Biochemist: A tryptophan on a loop of our target, an actinomycete nitroreductase, meets two helices of a 72-residue minibinder. Here are the sequences.

Target: MTPKALKSTAQALARQRWFVAVGKRTLPHVDRVLYKATRGRVGAMSPSGLTGLLLTTVGRKTGKERSVPLLYVGHEGKYYLTGSNWGQEHHPVWTLNLMANPEATLTVKGKKIPVTARLLEGEERTQIWPVLTTTWPNFDVYTERSGRELRVFELTPR

Starting binder: PEEDIAEEYEEAFIYLVSDAKSAEELDKAMQDALEQLDEFADGDDDEEEEFVEDAKDWLIFAGDLALIDLLQ

The predicted pose of the binder on its target:
């Protein structure tokens, strides 16, 4: 093993430890992360209805609850979540969890709302897409960057 | 000493997204961070993979909020 290869391996191990340490400390402090990232503007981010929530799903592999923060679009009493994943080529894992188990919980401003998720396809997806992109035009950027059709879920309170 | 280093890394996540001064700077920082997170898990452990996916979801949310702030 060359000296360059040894240095590269040591850097990879240091990064692994750094990410584990950061993740273990930041995940329990989600409110503080949101506060710092928004400079205290989480609740008033967009007058057009683009705000944040926590989605709690059942992990398809483990059966354990997983909670992820997402932007949502509210429309006609329902919640719309889009699998943008910052335009990465692969779909976010939370979309796979919802496809496997559509029963989920939203936490919106501290209130838990049980919901049933439905993946929108075809005409239904085509009809809602302008509502979503009018609210957050960057969904089109993520579509182009990812080379995939972003998964759109309609979540209905139960 | 090691605790001081961990504190610096603990805040790097937030600084990465909130220190950007333009949408272009933010996007470059986000792409780099997501790429590093993908390299982190590399398939060695299911728990590590789940952690990486959670970290990516939180990073992406922070990035989206920062982007909204920059565009306003």
């Amino acid at each position: 093993m060359t000296p360059k290869a040894l240095k590269s391996t040591a850097q990879a191990l240091a990064r692994q430890r750094w990410f584990v340490a950061v993740g273990k400390r930041t995940l329990p402090h989600v409110d503080r992360v949101l506060y710092k990232a928004t400079r205290g503007r989480v609740g008033a981010m967009s007058p057009s209805g683009l705000t944040g929530l926590l989605l709690t799903t059942v992990g398809r592999k483990t059966g354990k609850e997983r909670s992820v923060p997402l932007l949502y679009v509210g429309h006609e009493g329902k919640y719309y979540l889009t699998g943008s994943n910052w335009g990465q080529e692969h779909h976010p894992v939370w979309t796979l969890n919802l496809m496997a188990n559509p029963e989920a919980t939203l936490t919106v401003k501290g209130k838990k709302i049980p919901v049933t998720a439905r993946l929108l396809e075809g005409e239904e997806r085509t009809q809602i897409w302008p509502v979503l992109t009018t609210t957050w035009p960057n969904f089109d950027v993520y579509t182009e960057r990812s080379g995939r059709e972003l998964r759109v879920f309609e979540l209905t309170p139960r | 000493p090691e605790e001081d280093i961990a504190e610096e890394y603990e805040e790097a996540f937030i600084y990465l997204v909130s220190d950007a001064k333009s949408a272009e700077e933010l996007d470059k920082a986000m792409q780099d961070a997501l790429e590093q997170l993908d390299e982190f898990a590399d398939g060695d452990d299911d728990e590590e993979e789940e952690f990486v996916e959670d970290a990516k979801d939180w990073l992406i949310f922070a990035g989206d909020l920062a982007l909204i702030d920059l565009l306003q």

Structural biologist: That is the target's Trp86, which touches the binder's second and third helices. All structures and outcomes here are computed, not measured. Every edit is to the binder, and each design is compared with the reference, the best so far.

Biochemist: With L37Y, G63M and I68M, does it bind less or more avidly than the start?

Structural biologist: Far less avidly, by prediction. Tyr37 in helix 2 leans on target Phe19 and Val20. In helix 3, Met63 presses against target Trp86, which glycine only grazed, while Met68 keeps isoleucine's partners. The binder shifts, perhaps to accommodate the added bulk.

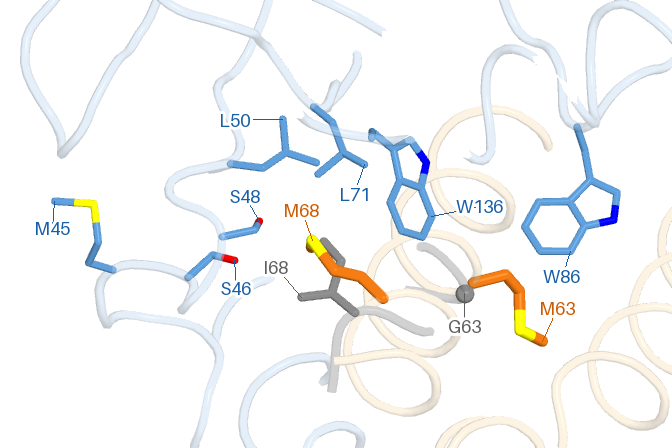
I68M and G63M near target Leu50, Trp86 and Trp136, with old side chains gray, new ones orange and target residues blue. Throughout, dashed lines are the polar contacts of just the one model drawn; the discussion ignores those that don't recur across predictions.

Biochemist: What is the net effect of E7R, L34Q and I68F?

Structural biologist: Essentially none is predicted. Arg7 brushes target Arg41, and Gln34 trades leucine's nonpolar contacts for a hydrogen bond to target Gln88. Phe68 keeps target Leu50 and Trp136 but loses Leu71. Helix 1 gains contacts as helix 3 sheds some, so the changes may cancel.

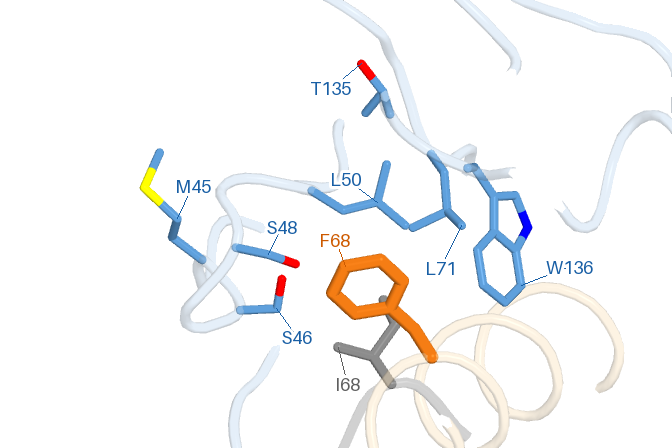
I68F near target Leu50, Leu71 and Trp136.

Biochemist: Do E50D and F51S, in helix 3, tighten or loosen the modelled complex?

Structural biologist: They tighten it, and become part of the reference. The shorter Asp50 forms a salt bridge with target Arg66, which glutamate hardly reached. Ser51 gives up phenylalanine's contacts with target Phe19, Val20, Gly23 and Leu27. Either the new charge pair or the freedom to reposition could be responsible.

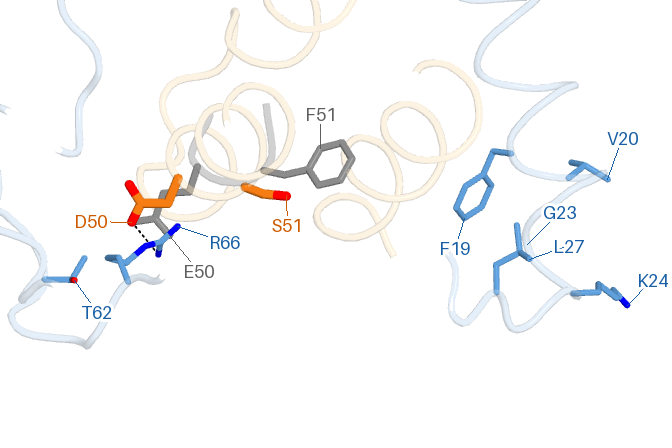
E50D and F51S with target Arg66, Phe19, Val20 and Leu27.

Biochemist: Is binding less or more avid with S18A and K56N?

Structural biologist: Much less avid, as modelled. Ala18 loses serine's faint touch on target Lys36, and Asn56 skims target Asn85 instead of Gln88 and His90. Such marginal contacts explain little, though the binder moves and its Trp58, Phe61 and Ile68 each lose a partner.

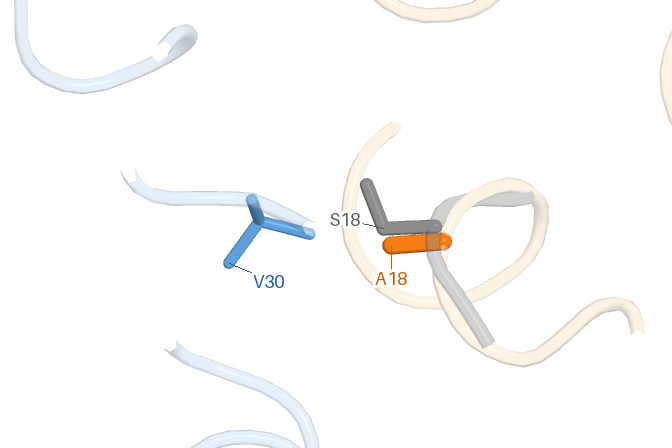
S18A near target Val30, with the old binder laid onto the new pose.

Biochemist: What do L34F and D69E do overall?

Structural biologist: Computed binding stays about level. Phe34 lies against target Trp86 and Gln88 as leucine did, suggesting room for a ring. Glu69, late in helix 3, loses aspartate's salt bridge to target Arg41 at no evident net cost.

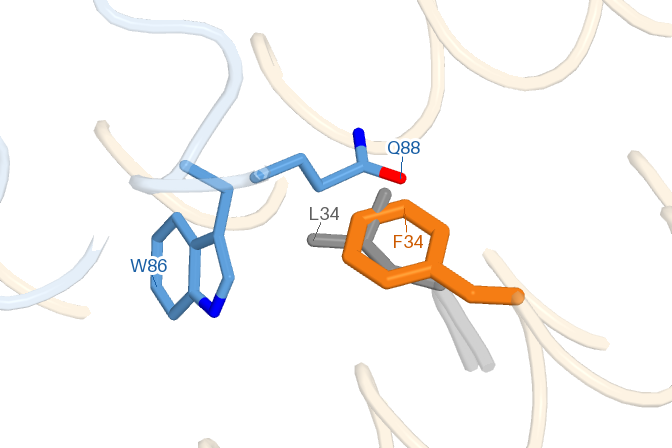
L34F beside target Trp86 and Gln88.

Biochemist: Do E11H and I60M tighten or loosen things?

Structural biologist: Neither; the predicted strength is about the same. Position 11 in helix 1 has no stable partner either way, and flexible Met60 covers target Asn85 and Trp86 much as isoleucine did.

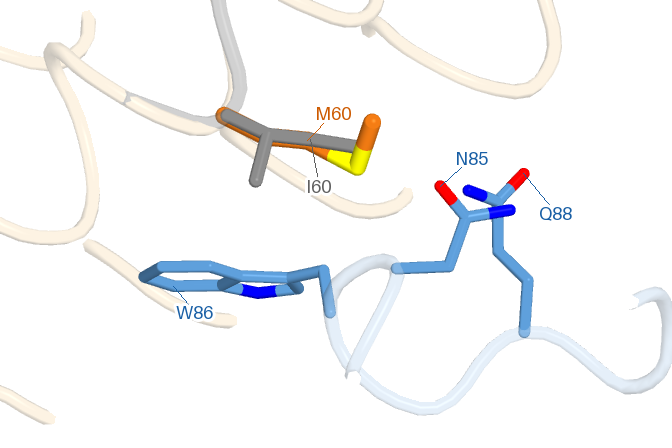
I60M by target Asn85 and Trp86, with the old binder overlaid on the new pose.

Biochemist: Less or more avid with D38E and D57Y?

Structural biologist: Less, in the prediction. Glu38 in helix 2 reaches a hydrogen bond with target Gln88. Tyr57 keeps aspartate's contact with target Val68, adds Pro92 and Trp94, and hydrogen-bonds to the Val93 backbone. These richer contacts don't account for the loss.

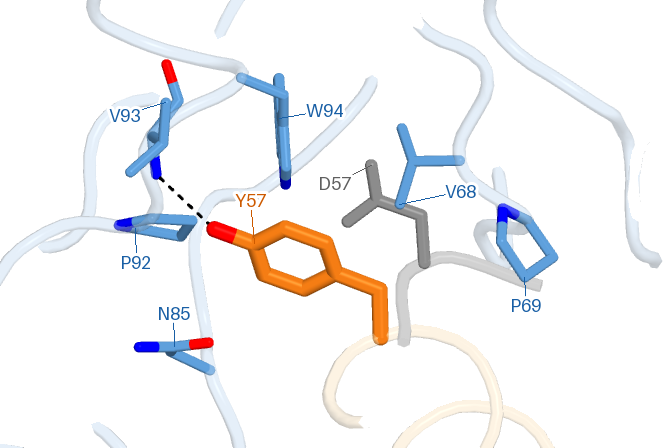
D57Y among target Val68, Pro92, Val93 and Trp94.

Biochemist: And the net result of D27V with L65T?

Structural biologist: A large predicted loss. Asp27 in helix 2 hydrogen-bonded to target Trp86 and paired with Arg145; valine touches both but can form neither bond. The smaller, polar Thr65 leaves target Ala37 and Thr38 and just grazes Leu71. Either loss could matter.

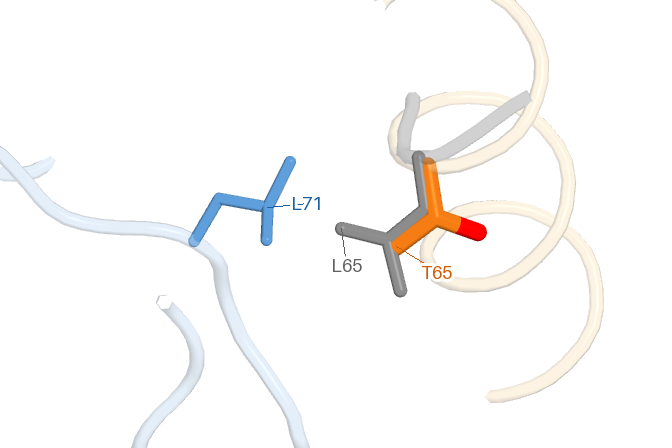
L65T near target Leu71, with the old binder placed on the new pose.

Biochemist: Which way do E11D, A12P and Q72V move the modelled complex?

Structural biologist: They loosen it greatly. Formerly free positions 11 and 12 now approach target Lys36 and Trp18, respectively, and terminal Val72 meets target Arg41. Proline lacks the backbone NH a helix needs, so it may distort helix 1. Binder Phe61 also slips off target Gly52 and Leu71.

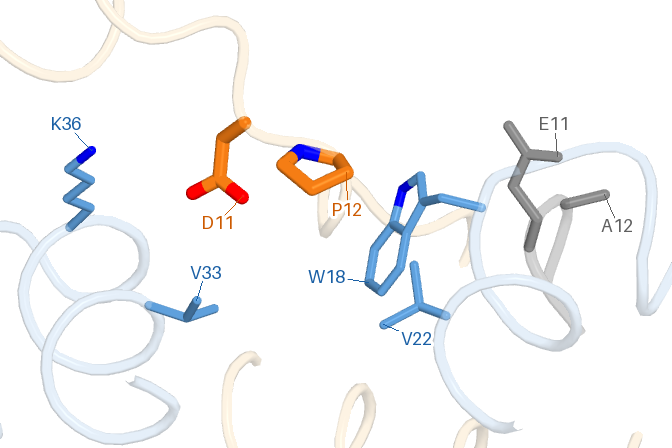
A12P and E11D near target Trp18 and Lys36, with the old binder laid onto the new pose.

Biochemist: How avid is the design with D19F, L67I and Q72M?

Structural biologist: Less avid than the reference, by computation. Phe19 finds no partner, Ile67 retains leucine's contacts with target Trp86 and Trp136, and Met72 brushes target Arg41 instead of Ala44 and Met45. The binder shifts, but no cause stands out.

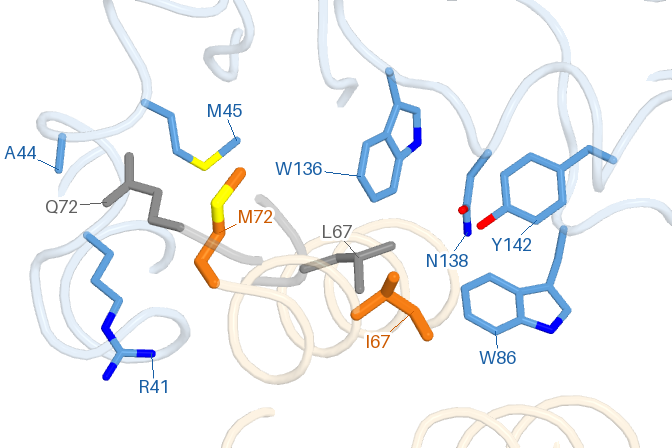
L67I and Q72M with target Trp86, Trp136 and Arg41.

Biochemist: What is the balance for E11Q, A66R and D69E?

Structural biologist: A net gain in predicted binding, and all three enter the reference. Gln11 stays free. Binder Arg66 reaches target His29 where alanine touched nothing, and Glu69 exchanges the Arg41 salt bridge for a hydrogen bond to that histidine. Helix 1 settles nearby, with Glu10, Tyr15 and Ser18 meeting target Arg32, Pro28 and His29, respectively. D69E brought no gain alongside L34F, so it may need the arginine.

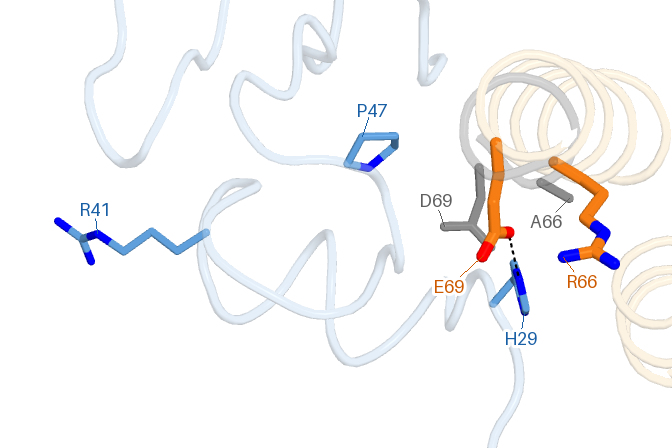
D69E and A66R with target His29, Arg41 and Pro47.

Biochemist: Tighter or looser with L34F, K56N and W58I?

Structural biologist: Far looser, as modelled. Phe34 keeps its partners, and Asn56 hydrogen-bonds to target Asn85 instead of Gln88. Trp58's broad ring spanned target Val30, Arg32, Tyr35, Lys36, Leu54 and Pro69; isoleucine reaches only Pro69. That looks costly, although K56N also appeared in an earlier large loss.

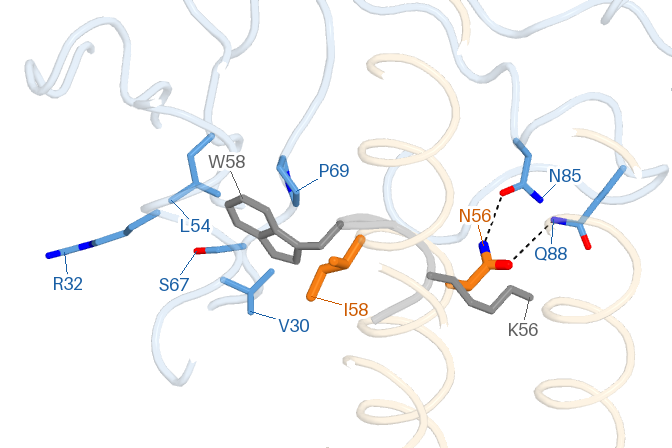
W58I and K56N with target Val30, Leu54, Pro69, Asn85 and Gln88.

Biochemist: Do D54G, D64L and L65I, all in helix 3, make it less or more avid?

Structural biologist: Far less, by prediction, and the binder cannot be placed reliably, so new contacts are unknown. Asp54 paired with target Arg66, Asp64 hydrogen-bonded to target Tyr142, and Leu65 lay against target Ala44 and Ser46. Neither replacement for aspartate can supply those bonds, and glycine may destabilize the helix.

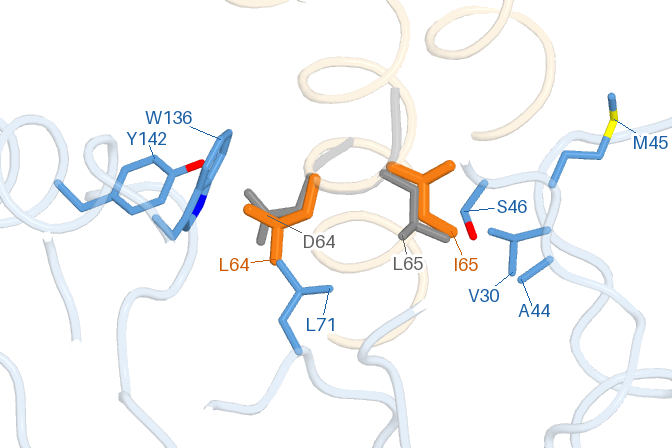
D64L and L65I near target Tyr142, Ala44 and Ser46, with the variant laid onto the earlier pose.

Biochemist: What do L16R, I60V and D64E add up to?

Structural biologist: No real predicted change. Position 16 remains unengaged, and the smaller Val60 keeps target Asn85 but loses Trp86. Glu64 preserves the hydrogen bond to target Tyr142 and adds one to Trp136, so a longer acid seems to fit.

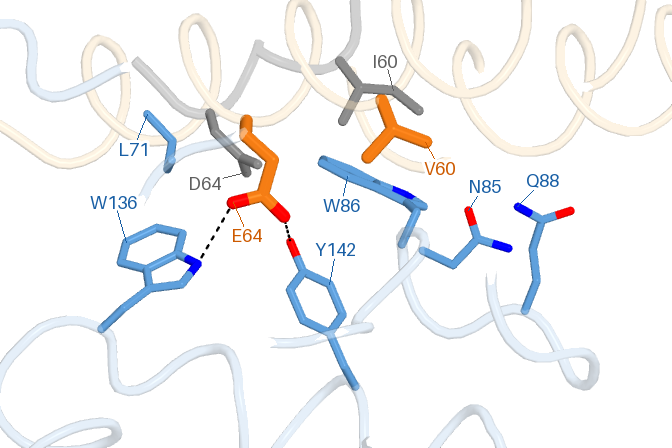
D64E and I60V with target Asn85, Trp86, Trp136 and Tyr142.

Biochemist: Do D50H and F61R tighten or loosen it?

Structural biologist: The modelled complex loosens sharply. His50 abandons the salt bridge to target Arg66. Phe61 nestled among target Val30, Tyr35, Gly52, Pro69 and Leu70; arginine keeps Pro69 and hydrogen-bonds to the Leu70 backbone. A charge probably suits that largely nonpolar patch poorly, but both edits may contribute.

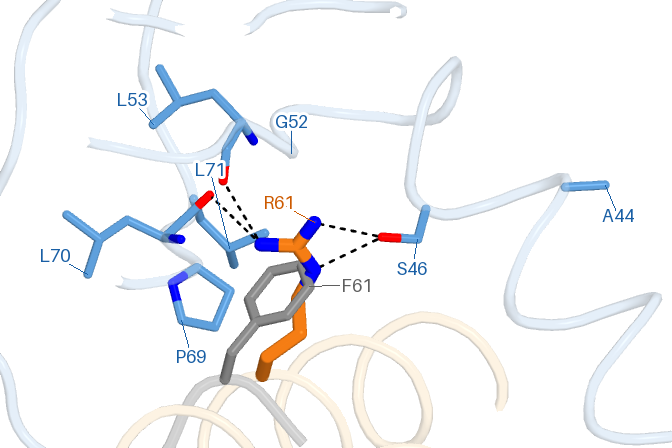
F61R by target Gly52, Pro69 and Leu70.

Biochemist: Less or more avid with D19P, F40K and D46E?

Structural biologist: Less avid, the prediction says. Pro19 touches nothing, Lys40 grazes target Gln16 where phenylalanine grazed Lys7, and Glu46 stays marginally near target Lys61. Helix 1 leaves target Pro28 and His29, possibly because proline disturbs it.

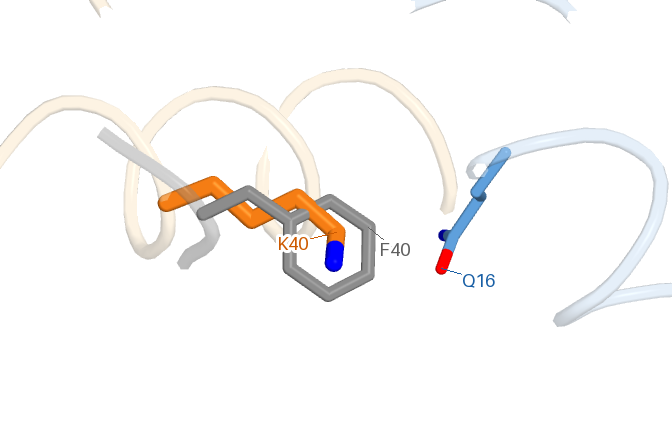
F40K near target Gln16, with the old binder overlaid on the new pose.

Biochemist: What is the net effect of I14F and R66S?

Structural biologist: A computed loss. Phe14 drops isoleucine's light contacts with target Pro28, His29 and Val30, and Ser66 no longer reaches His29. Helix 1 also leaves target Arg32, consistent with the binder's arginine helping to hold that arrangement.

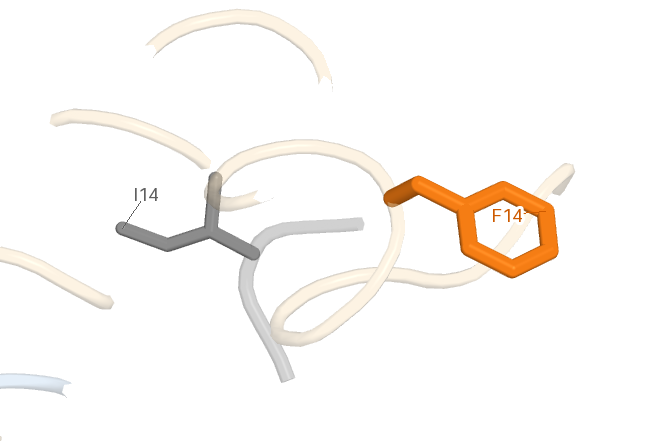
I14F, with the old binder laid onto the new pose and no target residue close enough to draw.

Biochemist: Do K56H, R66L and L67E tighten or loosen the model?

Structural biologist: They loosen it a great deal. His56 keeps the hydrogen bond to target Gln88, but Leu66 loses His29. Glu67 keeps target Trp136 and hydrogen-bonds to Asn138, yet leaves Trp86. A carboxylate is probably a poor substitute for leucine between these rings, and helix 1 is displaced again.

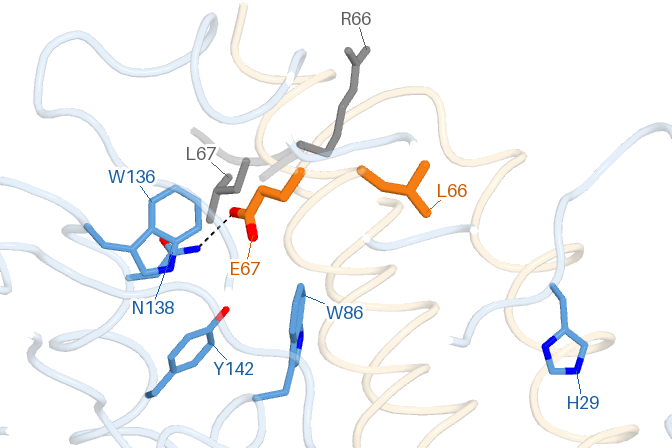
L67E and R66L with target His29, Trp86, Trp136 and Asn138.

Biochemist: And is binding less or more avid with S18Y and D64Y?

Structural biologist: Predicted to be less avid. Tyr18 only skims target His29, against which serine sat snugly. Tyr64 touches target Tyr142 but hydrogen-bonds to the Trp86 backbone instead. Binder Glu69 also loses its bond to target His29, so the rings may be too bulky for these places.

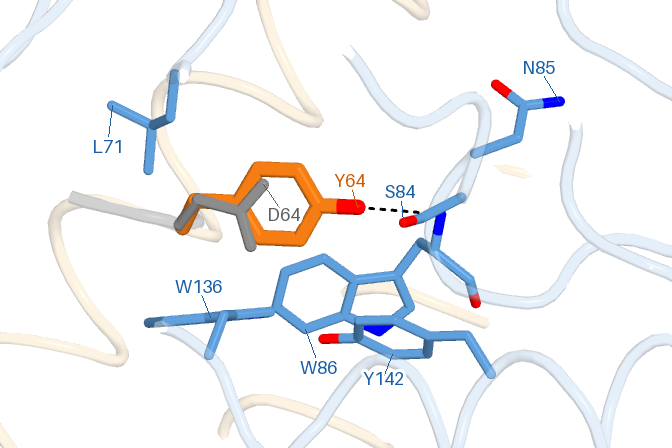
D64Y among target Leu71, Trp86, Trp136 and Tyr142.

Biochemist: Which design is best overall?

Structural biologist: The one carrying E11Q, E50D, F51S, A66R and D69E. Its interface is confidently modelled, and it is predicted to bind far better than the start.

Final binder: PEEDIAEEYEQAFIYLVSDAKSAEELDKAMQDALEQLDEFADGDDDEEEDSVEDAKDWLIFAGDLRLIELLQ

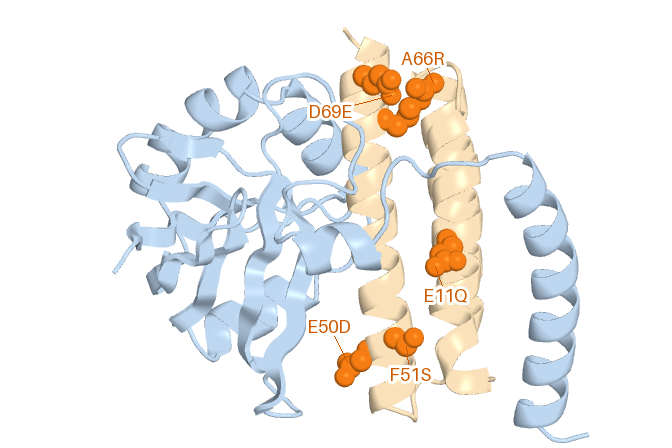
The final complex, with the target pale blue, the binder pale orange and side chains that differ from the start as orange spheres.

Biochemist: So what does this target want from a binder?

Structural biologist: The edits came in groups, so individual preferences are inferences. The predictions favor a nonpolar face on helix 3: aromatic Trp58 and Phe61 against the patch around target Val30, Tyr35 and Pro69, Leu65 beside them, and Leu67 and Ile68 against target Trp136, with Leu67 also covering Trp86.

Around that face they favor acids: binder Asp50 and Asp54 for target Arg66, Asp27 for target Trp86 and Arg145, and aspartate or glutamate at 64 for target Tyr142. The binder's Arg66 and Glu69 suit target His29, with a small serine at 18 alongside, and Lys56 is best kept near target Gln88. Positions 34 and 60 tolerate some variety, and 51 needs no ring.

They disfavor shrinking Trp58, putting charge at 61 or 67, removing those acids, and introducing proline in helix 1. Extra bulk that merely adds contacts is no guarantee of better predicted binding.